**Supplementary Note: Residue-level determinants of a modelled minibinder interface on an AraC-like DNA-binding protein**

The surface that the binder covers in the starting model lies towards the C-terminal end of the target, where extended stretches of chain offer both exposed backbone and a mixture of greasy and charged side chains. The target is an AraC-like DNA-binding protein from Microbulbifer, and the sequence shown may be one domain of it. The binder is a 74-residue minibinder. All structures and all effects on binding described here come from computer prediction; none has been measured in a laboratory.

Target sequence: MELRQQFTGGTRIPRHPHTEPYAAIVLQGSYCEAGDSGRWWSQAGDVLIHRPFSSHFNCFAKNRAQVLNLPLPLEIGIAATHCRTADPDLLVRTAERDPHEASQLLLAQLLPGSAASDDPVDRFAAQLASPDAPSVADWSRQTGIRRETLFRQFRAAYGTSPTEYRVESRTKLACKEIVIGTRSLAEIAADFGFADQAHMNRAIRKLTGQPPGRWRTQHSFNTPDGQAIKLTAKTITRVKK

Starting binder sequence: MNVEDRLVVFFRFDPKNLDLTIWVNGQRRTLHLKPGETKEARFDLDPDGETTVIIAVRYDPDERTLHALIIIEQ

Folding the sequences together gives this model.
């Protein structure tokens, strides 16, 4: 993951998923982000929390922007997506030594952010993400907005179609439950409307854009005060008795 | 099934407090270690019990080394 990024004015980043969680701290400039839980305008000092398997679409304002990206633990005790930090410069300096330490500092000092945008397109996105998502046809009839216009408005705001967004939302909820929760895979597949575990696993692979990765041991240490700690790890496989 | 393609293990160790946090595919366990003591954390990767991951850890303060053995049971 690249820690610091610069963007020229007017940059648009197509909608894309992430498998690993991170926080984006705006250091300079501003941009609009349409994610899984809404759309936010962000500016210097703002923080966007990206959970595992989240997707987002970015439109940068006219001025140059700079963002600090920090890795996050898979589970954090914060429900909000848009937050603030009072001291982005401290986060930058801390991240130069240890990005994980900077993340812990950020999480300990988050301030409340803004509410998501509440335009008609955003209300539609919220409905599409719900278990009782309306059909596009039903929504068109209820609002009086033609289907072609709904699709165009939604793609402009969220970077995808309403139909694709609904499928993504269901699959992402399943991904989160698989990674963080303890329920059986069969229960998760059933609860999220998949035919079986195999169907759910294919949808997850399709959503993340990654082949089944090799199972890997990943190691990370916090080495405060210059202490050096080694990790020696071995993996073995055995048959259950 | 190829469990080895889906296993992600992540460690965070604080040697001052001897606190170890382990993530296995999003499941989290926290262990408080004593020097030289072996502790285990168990992670069930599916509801049918087909795959279990056991992580045995021991901290050696003389070598300043955390030893981990990751056992995949199928």
């Amino acid at each position: 993951m690249e820690l610091r990024q610069q963007f020229t004015g007017g940059t648009r980043i197509p909608r894309h998923p992430h498998t690993e969680p991170y926080a984006a701290i705006v250091l300079q400039g501003s941009y609009c982000e349409a994610g899984d839980s809404g759309r936010w305008w962000s500016q210097a000092g703002d923080v966007l929390i990206h959970r595992p398997f989240s997707s987002h679409f970015n439109c940068f304002a006219k001025n140059r922007a700079q963002v600090l990206n920090l890795p996050l633990p898979l589970e954090i005790g914060i429900a909000a997506t848009h937050c603030r930090t009072a001291d982005p410069d401290l986060l930058v300096r801390t991240a130069e030594r240890d990005p994980h330490e900077a993340s812990q500092l950020l999480l300990a000092q988050l301030l409340p952010g803004s509410a998501a945008s509440d335009d008609p397109v955003d209300r539609f996105a919220a409905q599409l993400a719900s278990p009782d998502a309306p059909s596009v046809a039903d929504w068109s009839r209820q609002t009086g907005i033609r289907r072609e216009t709904l699709f165009r408005q939604f793609r402009a705001a969220y970077g995808t179609s309403p139909t694709e967004y609904r499928v993504e939302s269901r699959t992402k909820l399943a991904c989160k439950e698989i990674v963080i929760g303890t329920r059986s895979l069969a229960e998760i597949a059933a609860d999220f409307g998949f035919a079986d575990q195999a169907h759910m696993n294919r949808a997850i692979r399709k959503l993340t854009g990654q082949p089944p990765g090799r199972w890997r041991t990943q190691h990370s240490f916090n080495t405060p005060d210059g202490q050096a700690i080694k990790l020696t790890a071995k993996t073995i496989t055995r048959v259950k008795k | 099934m190829n469990v080895e393609d889906r296993l992600v293990v992540f460690f965070r160790f604080d040697p001052k407090n001897l606190d170890l946090t382990i993530w296995v595919n999003g499941q989290r366990r926290t262990l408080h270690l004593k020097p030289g003591e072996t502790k285990e954390a168990r992670f069930d990767l599916d509801p049918d019990g087909e795959t279990t991951v056991i992580i045995a850890v021991r901290y050696d303060p003389d070598e300043r080394t955390l030893h981990a053995l990751i056992i995949i049971e199928q």

In the starting model, two binder strands carry most of the contact. Strand 1, around Val8 to Phe13, runs along target residues Gln218 to Phe221, with the loop before it reaching Arg214 and Trp215. Strand 6, from Arg64 to Gln74, pairs through backbone hydrogen bonds with the target stretch from Lys230 to Lys240. Between the backbone bonds, binder side chains meet target residues such as Leu231, Ile236 and Arg238. Each design below is compared with the baseline, meaning the best design so far, and a substitution is carried forward only when its design replaces that baseline.

1. Trp23→Tyr changes a residue on binder strand 2 that has no steady contact with the target in the starting model. In our computational screen, this substitution is predicted to leave binding essentially unchanged, and the baseline stays as it was. Tyr23 likewise finds no steady target contact. The likely reason is simply that one aromatic residue replaces another at a place where neither meets the target in this pose.

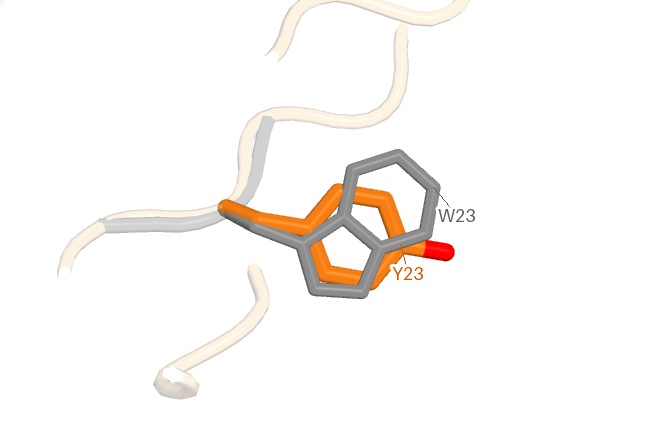
Close-up of Trp23→Tyr, with the old side chain in gray and the new one in orange; no target residue, which would be blue, is close enough to be drawn. These views use one predicted model apiece and draw its polar contacts as dashes; a bond that most other predictions lack is treated as absent in the text.

2. His67→Gln lies on binder strand 6, where His67 makes only slight contact with the target's Thr232. Should this substitution be adopted, the target is predicted to be held about equally tightly, so His67 is retained. The placement of Gln67 is not modelled with confidence, and the contacts therefore do not explain the result. One plausible inference is that exchanging one polar side chain for another costs little where the original contact is so light.

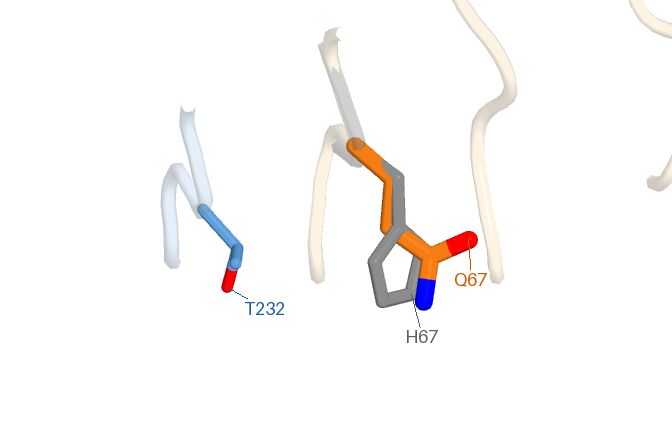
Close-up of His67→Gln near target residue Thr232, with the variant laid onto the earlier design's pose.

3. Tyr59→Trp is on binder strand 5, where Tyr59 rests against the target's Ile229. If this substitution is tested, it is expected to come out about level with the baseline, which is kept. Trp59 still rests against Ile229. Elsewhere, Gln74 gains a contact with the target's Thr237 while Phe13 loses its own contact with Ile229. Both side chains are large and aromatic, which probably explains why either one suits this greasy neighbour.

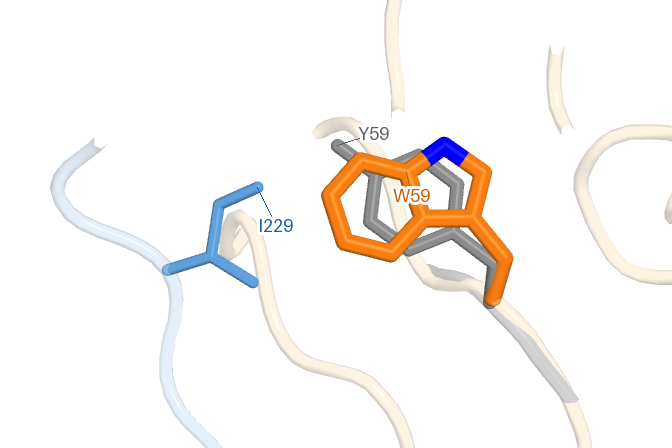
Close-up of Tyr59→Trp beside target residue Ile229, with the old binder laid onto the new pose.

4. Arg12→Gln, Leu66→Ala and Glu73→Lys are made together. Arg12, on strand 1, lies loosely near the target's Asn222. Leu66, on strand 6, packs against Phe221 and Leu231 and shares backbone hydrogen bonds with Lys230 and Thr232. Glu73, also on strand 6, contacts Lys240 and forms a salt bridge with Arg238. In the triple variant, the predicted interaction with the target is weakened, and none of the three is carried forward. No confident placement emerges for any of the new residues. A shortened greasy side chain and a positive charge facing Arg238 are both plausible causes, but the design cannot separate them.

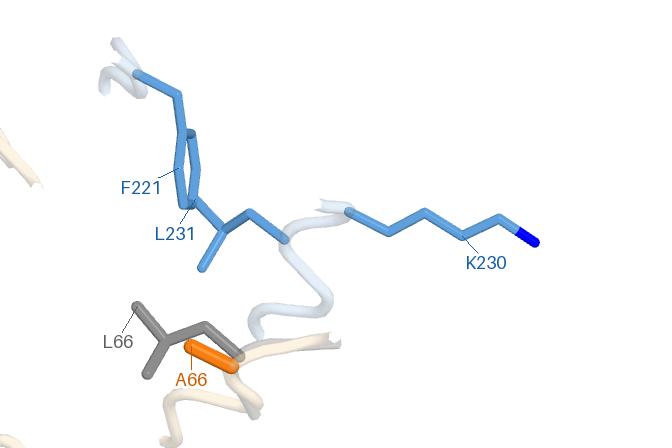
Close-up of the Leu66→Ala part of the design near target residues Phe221, Lys230 and Leu231, with the variant laid onto the earlier design's pose.

5. Val9→Ala, Phe11→Ile and Trp23→Tyr are combined. On strand 1, Val9 packs on the target's Thr217 and bonds through its backbone to Gln218, while Phe11 packs on His219 and Leu231 and bonds through its backbone to Ser220. Trp23 has no steady contact. Should the binder carry all three, its affinity for the target is predicted to rise greatly, and the triple variant becomes the baseline. The binding pose shifts. Ala9 now pairs with and packs on Ile76, Ile11 pairs with Leu74 and packs on Leu74 and Ile76, and Tyr23 packs on Gln104, Leu107 and Ala108. The earlier contacts of Leu7 with Trp215 and Arg216 disappear, and Leu7 pairs with Ala80 instead. Trp23→Tyr alone made no real difference in the original pose, but the contributions within this combination remain unresolved. The smaller side chains on strand 1 may help it settle against its new partner.

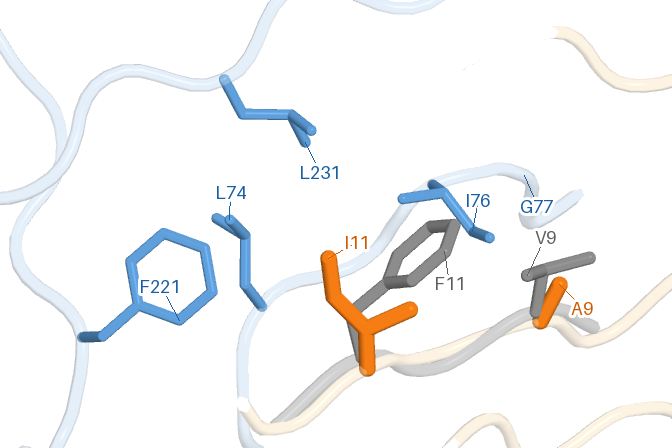
Close-up of Val9→Ala and Phe11→Ile with target residues Leu74, Ile76, Gly77, Phe221 and Leu231, the old binder laid onto the new pose.

6. Ile71→Asn falls on strand 6, where Ile71 packs against the target's Ile236 and Arg238. In our computational screen, this substitution is predicted to weaken binding severely, and Ile71 stays. Asn71 has no confident placement. The likely reason is that a polar side chain is a poor substitute for a greasy one beside Ile236.

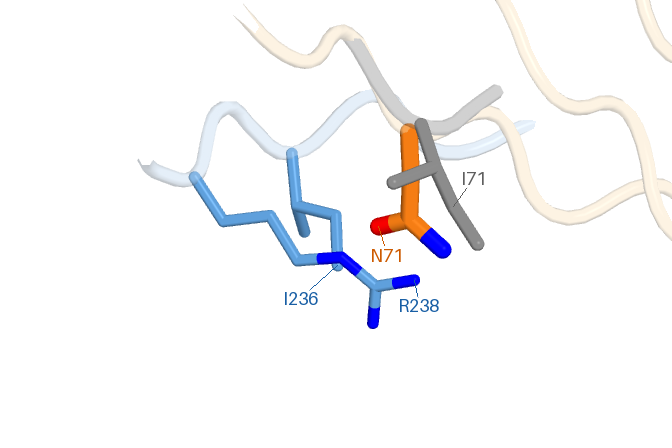
Close-up of Ile71→Asn near target residues Ile236 and Arg238, with the variant laid onto the earlier design's pose.

7. Arg6→Lys is in the loop before strand 1, where Arg6 only just reaches the target's Ala80. Should this substitution be adopted, the target is predicted to be held about equally tightly, and the baseline is unchanged. Lys6 makes no steady contact. The positive charge is preserved and there was little contact to lose, which probably accounts for the small effect.

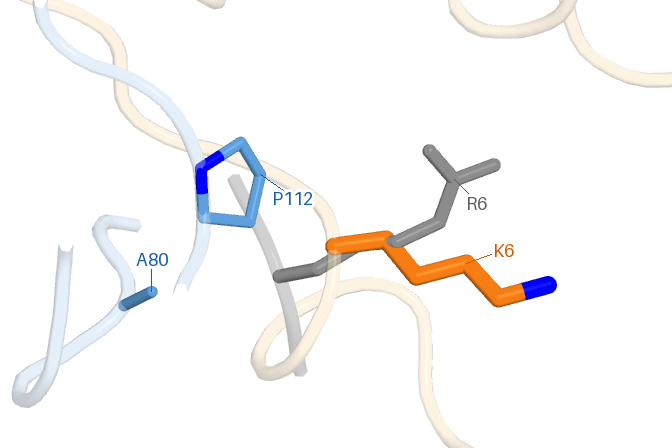
Close-up of Arg6→Lys near target residues Ala80 and Pro112.

8. Ala68→Ile sits in the middle of strand 6, where Ala68 packs on the target's Ala233 and pairs through its backbone with Thr232 and Lys234. If this substitution is tested, it is expected to come out ahead of the baseline, and Ile68 is carried forward. The backbone bonds remain, as does the contact with Ala233, and the longer side chain also reaches Ile76 and Leu231. Added greasy contact among nonpolar target residues is the likely source of the gain.

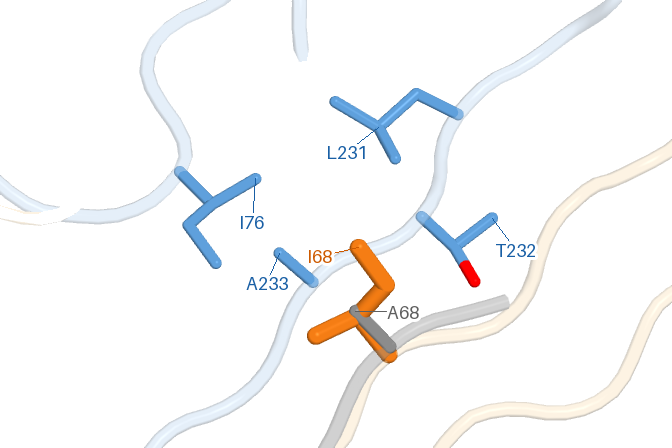
Close-up of Ala68→Ile with target residues Ile76, Leu231, Thr232 and Ala233.

9. Val8→Tyr is on strand 1, where Val8 packs on the target's Ala80. In the Tyr8 variant, the predicted interaction with the target is weakened, so Val8 remains. Tyr8 finds Cys83 and Leu110, but contacts are lost nearby: Glu4 no longer hydrogen bonds to Thr237, Leu7 leaves Gly77 and Phe10 leaves Pro73. The bulk of the tyrosine probably disturbs its neighbours by more than its own new contacts repay.

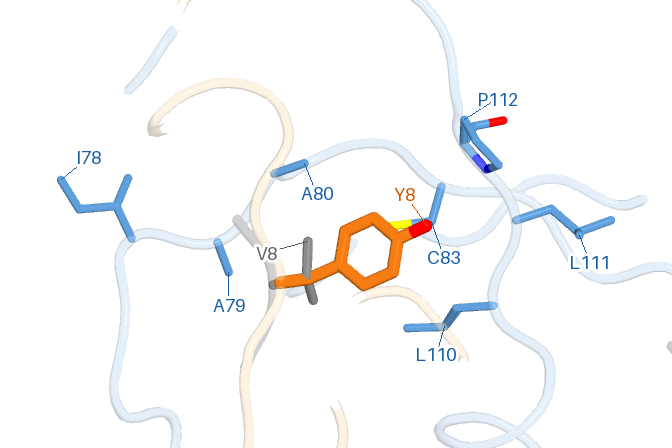
Close-up of Val8→Tyr among target residues Ile78, Ala79, Ala80, Cys83, Leu110, Leu111 and Pro112.

10. Thr65→Trp, Leu66→His and Ile68→Val are made together on strand 6. Thr65 packs on the target's Lys230. Leu66 packs on Leu231 and pairs with Lys230 and Thr232. Ile68 packs on Ile76, Leu231 and Ala233 and pairs with Thr232 and Lys234. Should the binder carry all three, its affinity for the target is predicted to fall sharply, and none is kept. None of the new side chains is placed with confidence. Putting a polar histidine in place of a leucine beside Leu231 may contribute, but the blame cannot be divided among the three.

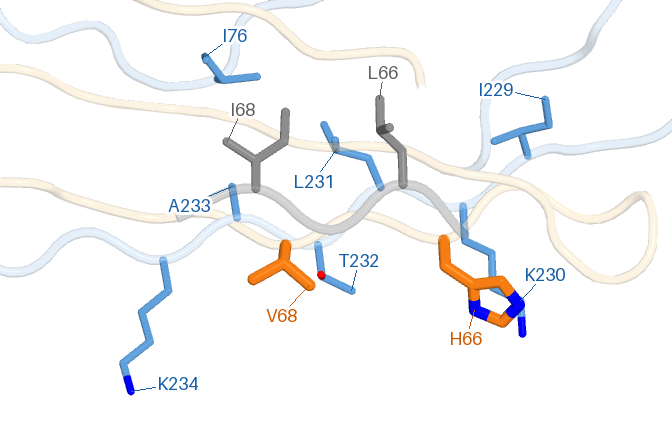
Close-up of Leu66→His and Ile68→Val near target residues Ile76, Ile229, Lys230, Leu231, Thr232, Ala233 and Lys234, with the variant laid onto the earlier design's pose.

11. Phe10→Arg is on strand 1. In the current baseline, Phe10 fills a largely greasy pocket lined by the target's Ile49, Leu72, Pro73, Leu74, Glu75, Ile78 and Leu107. In our computational screen, this substitution is predicted to weaken binding severely, and Phe10 is retained. Arg10 has no confident placement. A charged side chain is probably ill suited to surroundings this nonpolar, even with Glu75 nearby.

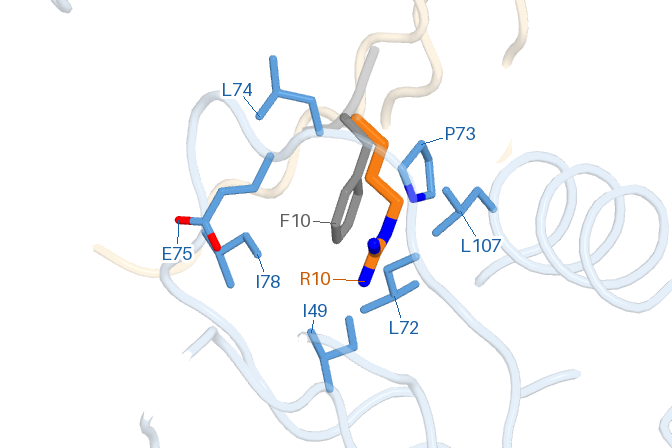
Close-up of Phe10→Arg among target residues Ile49, Leu72, Pro73, Leu74, Glu75, Ile78 and Leu107, with the variant laid onto the earlier design's pose.

12. Ala9→Glu is the next position along strand 1, where Ala9 packs on the target's Ile76 and pairs through its backbone with Ile76 and Gly77. Should this substitution be adopted, the target is predicted to be held far more weakly, and Ala9 stays. No confident placement is found for Glu9. The likely difficulty is a larger, charged side chain where a small nonpolar one sat against Ile76.

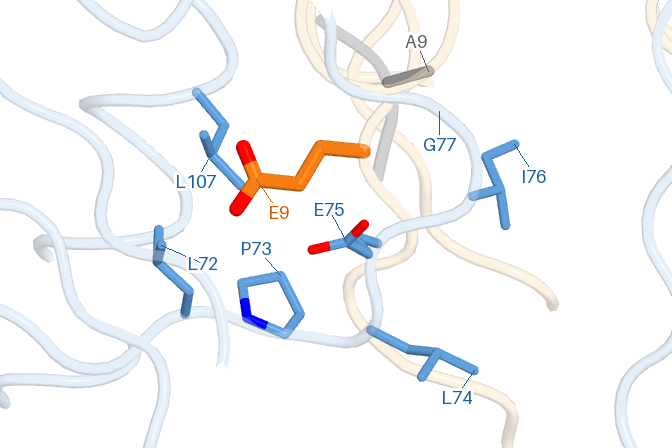
Close-up of Ala9→Glu near target residues Leu72, Pro73, Leu74, Glu75, Ile76, Gly77 and Leu107, with the variant laid onto the earlier design's pose.

13. Pro15→Arg is in the loop after strand 1, where Pro15 packs on the target's Thr223 and Ile229. If this substitution is tested, it is expected to come out ahead of the baseline, and Arg15 is carried forward. Arg15 forms a salt bridge with Asp225 and packs on Gln227 and Ile229. In exchange, Arg64 loses hydrogen bonds to Gln227 and to the backbone of Ala228. The attraction between opposite charges at Asp225 probably outweighs that loss.

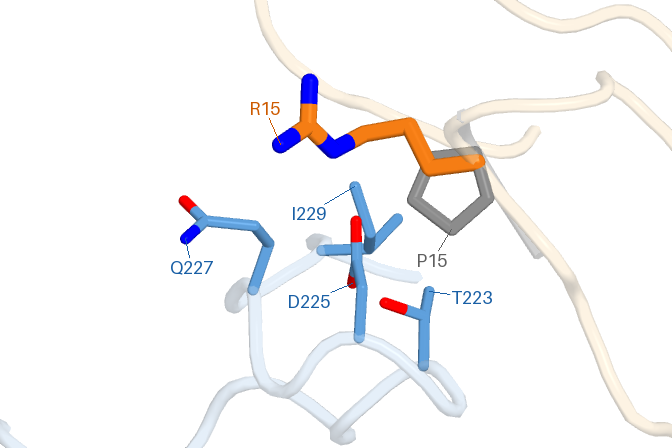
Close-up of Pro15→Arg with target residues Thr223, Asp225, Gln227 and Ile229.

14. Ile11→Phe restores the starting residue at this strand 1 position, now in the shifted pose. Ile11 packs on the target's Leu74 and Ile76 and pairs through its backbone with Leu74. In the Phe11 variant, the predicted interaction with the target is severely weakened, and Ile11 stays. Phe11 keeps only the packing on Ile76. Ala9 loses its contacts with Ile76 and Gly77, although Val8 and Phe10 pick up others around Cys83 and Leu110. The larger aromatic ring probably fits poorly here and disrupts the strand's pairing.

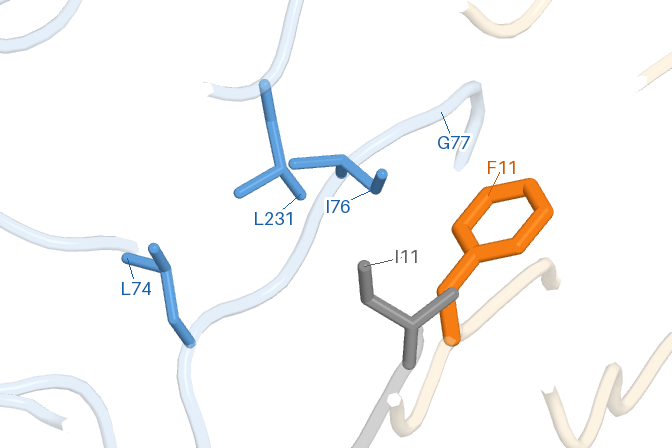
Close-up of Ile11→Phe with target residues Leu74, Ile76, Gly77 and Leu231.

15. Gly26→Leu is in the loop after strand 2, where Gly26 passes close to the target's Leu107, Ala108, Gln109 and Leu110 without packing firmly. Should the binder carry this substitution, its affinity for the target is predicted to fall sharply, and Gly26 is kept. Leu26 packs on Gln109 and Leu111, yet strand 1 and the loop before it lose contacts with Gly77, Ala79 and Ala80. The likely reason is that there is little room for a bulky side chain so close to the target.

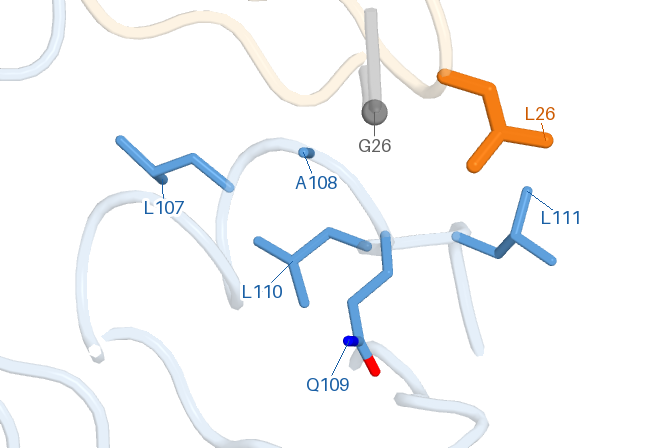
Close-up of Gly26→Leu near target residues Leu107, Ala108, Gln109, Leu110 and Leu111.

The overall best is the design from paragraph 13, which carries Val9→Ala, Phe11→Ile, Pro15→Arg, Trp23→Tyr and Ala68→Ile. It is predicted to bind far better than the starting design.

Final binder sequence: MNVEDRLVAFIRFDRKNLDLTIYVNGQRRTLHLKPGETKEARFDLDPDGETTVIIAVRYDPDERTLHILIIIEQ

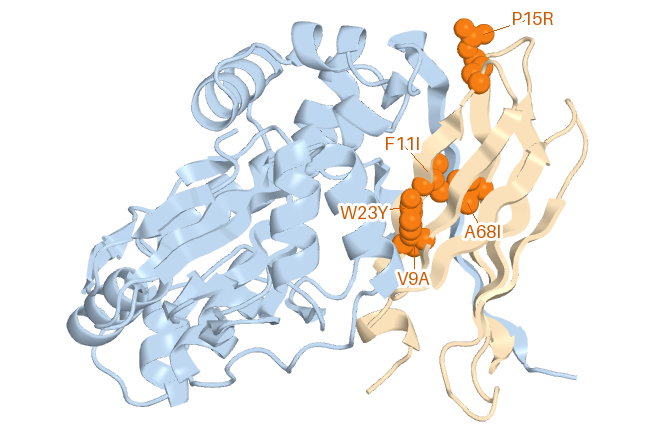
The whole final complex, with the target in pale blue, the binder in pale orange and the side chains that differ from the start shown as orange spheres.

Taken together, the predictions favor a binder that engages this target with two strands. Strand 1 lies along Leu74 to Ala80 and wants nonpolar side chains of carefully chosen size: a large aromatic at position 10 for the greasy pocket, isoleucine rather than phenylalanine at 11, and valine rather than tyrosine at 8. At position 9 a small alanine suits the final pose and glutamate does not, although the advantage of alanine over valine was seen only in combination. Strand 6 pairs with Lys230 to Lys240 and favors isoleucine at 68 and 71, facing Leu231 and Ala233 in the first case and Ile236 in the second.

Charge is favored where the target offers a partner, as with Arg15 beside Asp225. Glu73 opposite Arg238 follows the same logic, but it was changed only alongside other residues, so its importance is unproven; the same caution applies to Leu66. Tyr23 touches the target in the final pose, though its separate value there was not tested. Positions 6, 59 and 67 tolerate similar residues, the last two having been examined only in the original pose.

What the predictions advise against is polar or charged side chains against the nonpolar patches, and extra bulk where the binder runs close to the target, as at Val8, Ile11 and Gly26. A new side chain can find contacts of its own and still be predicted to weaken the whole, if its neighbours lose theirs.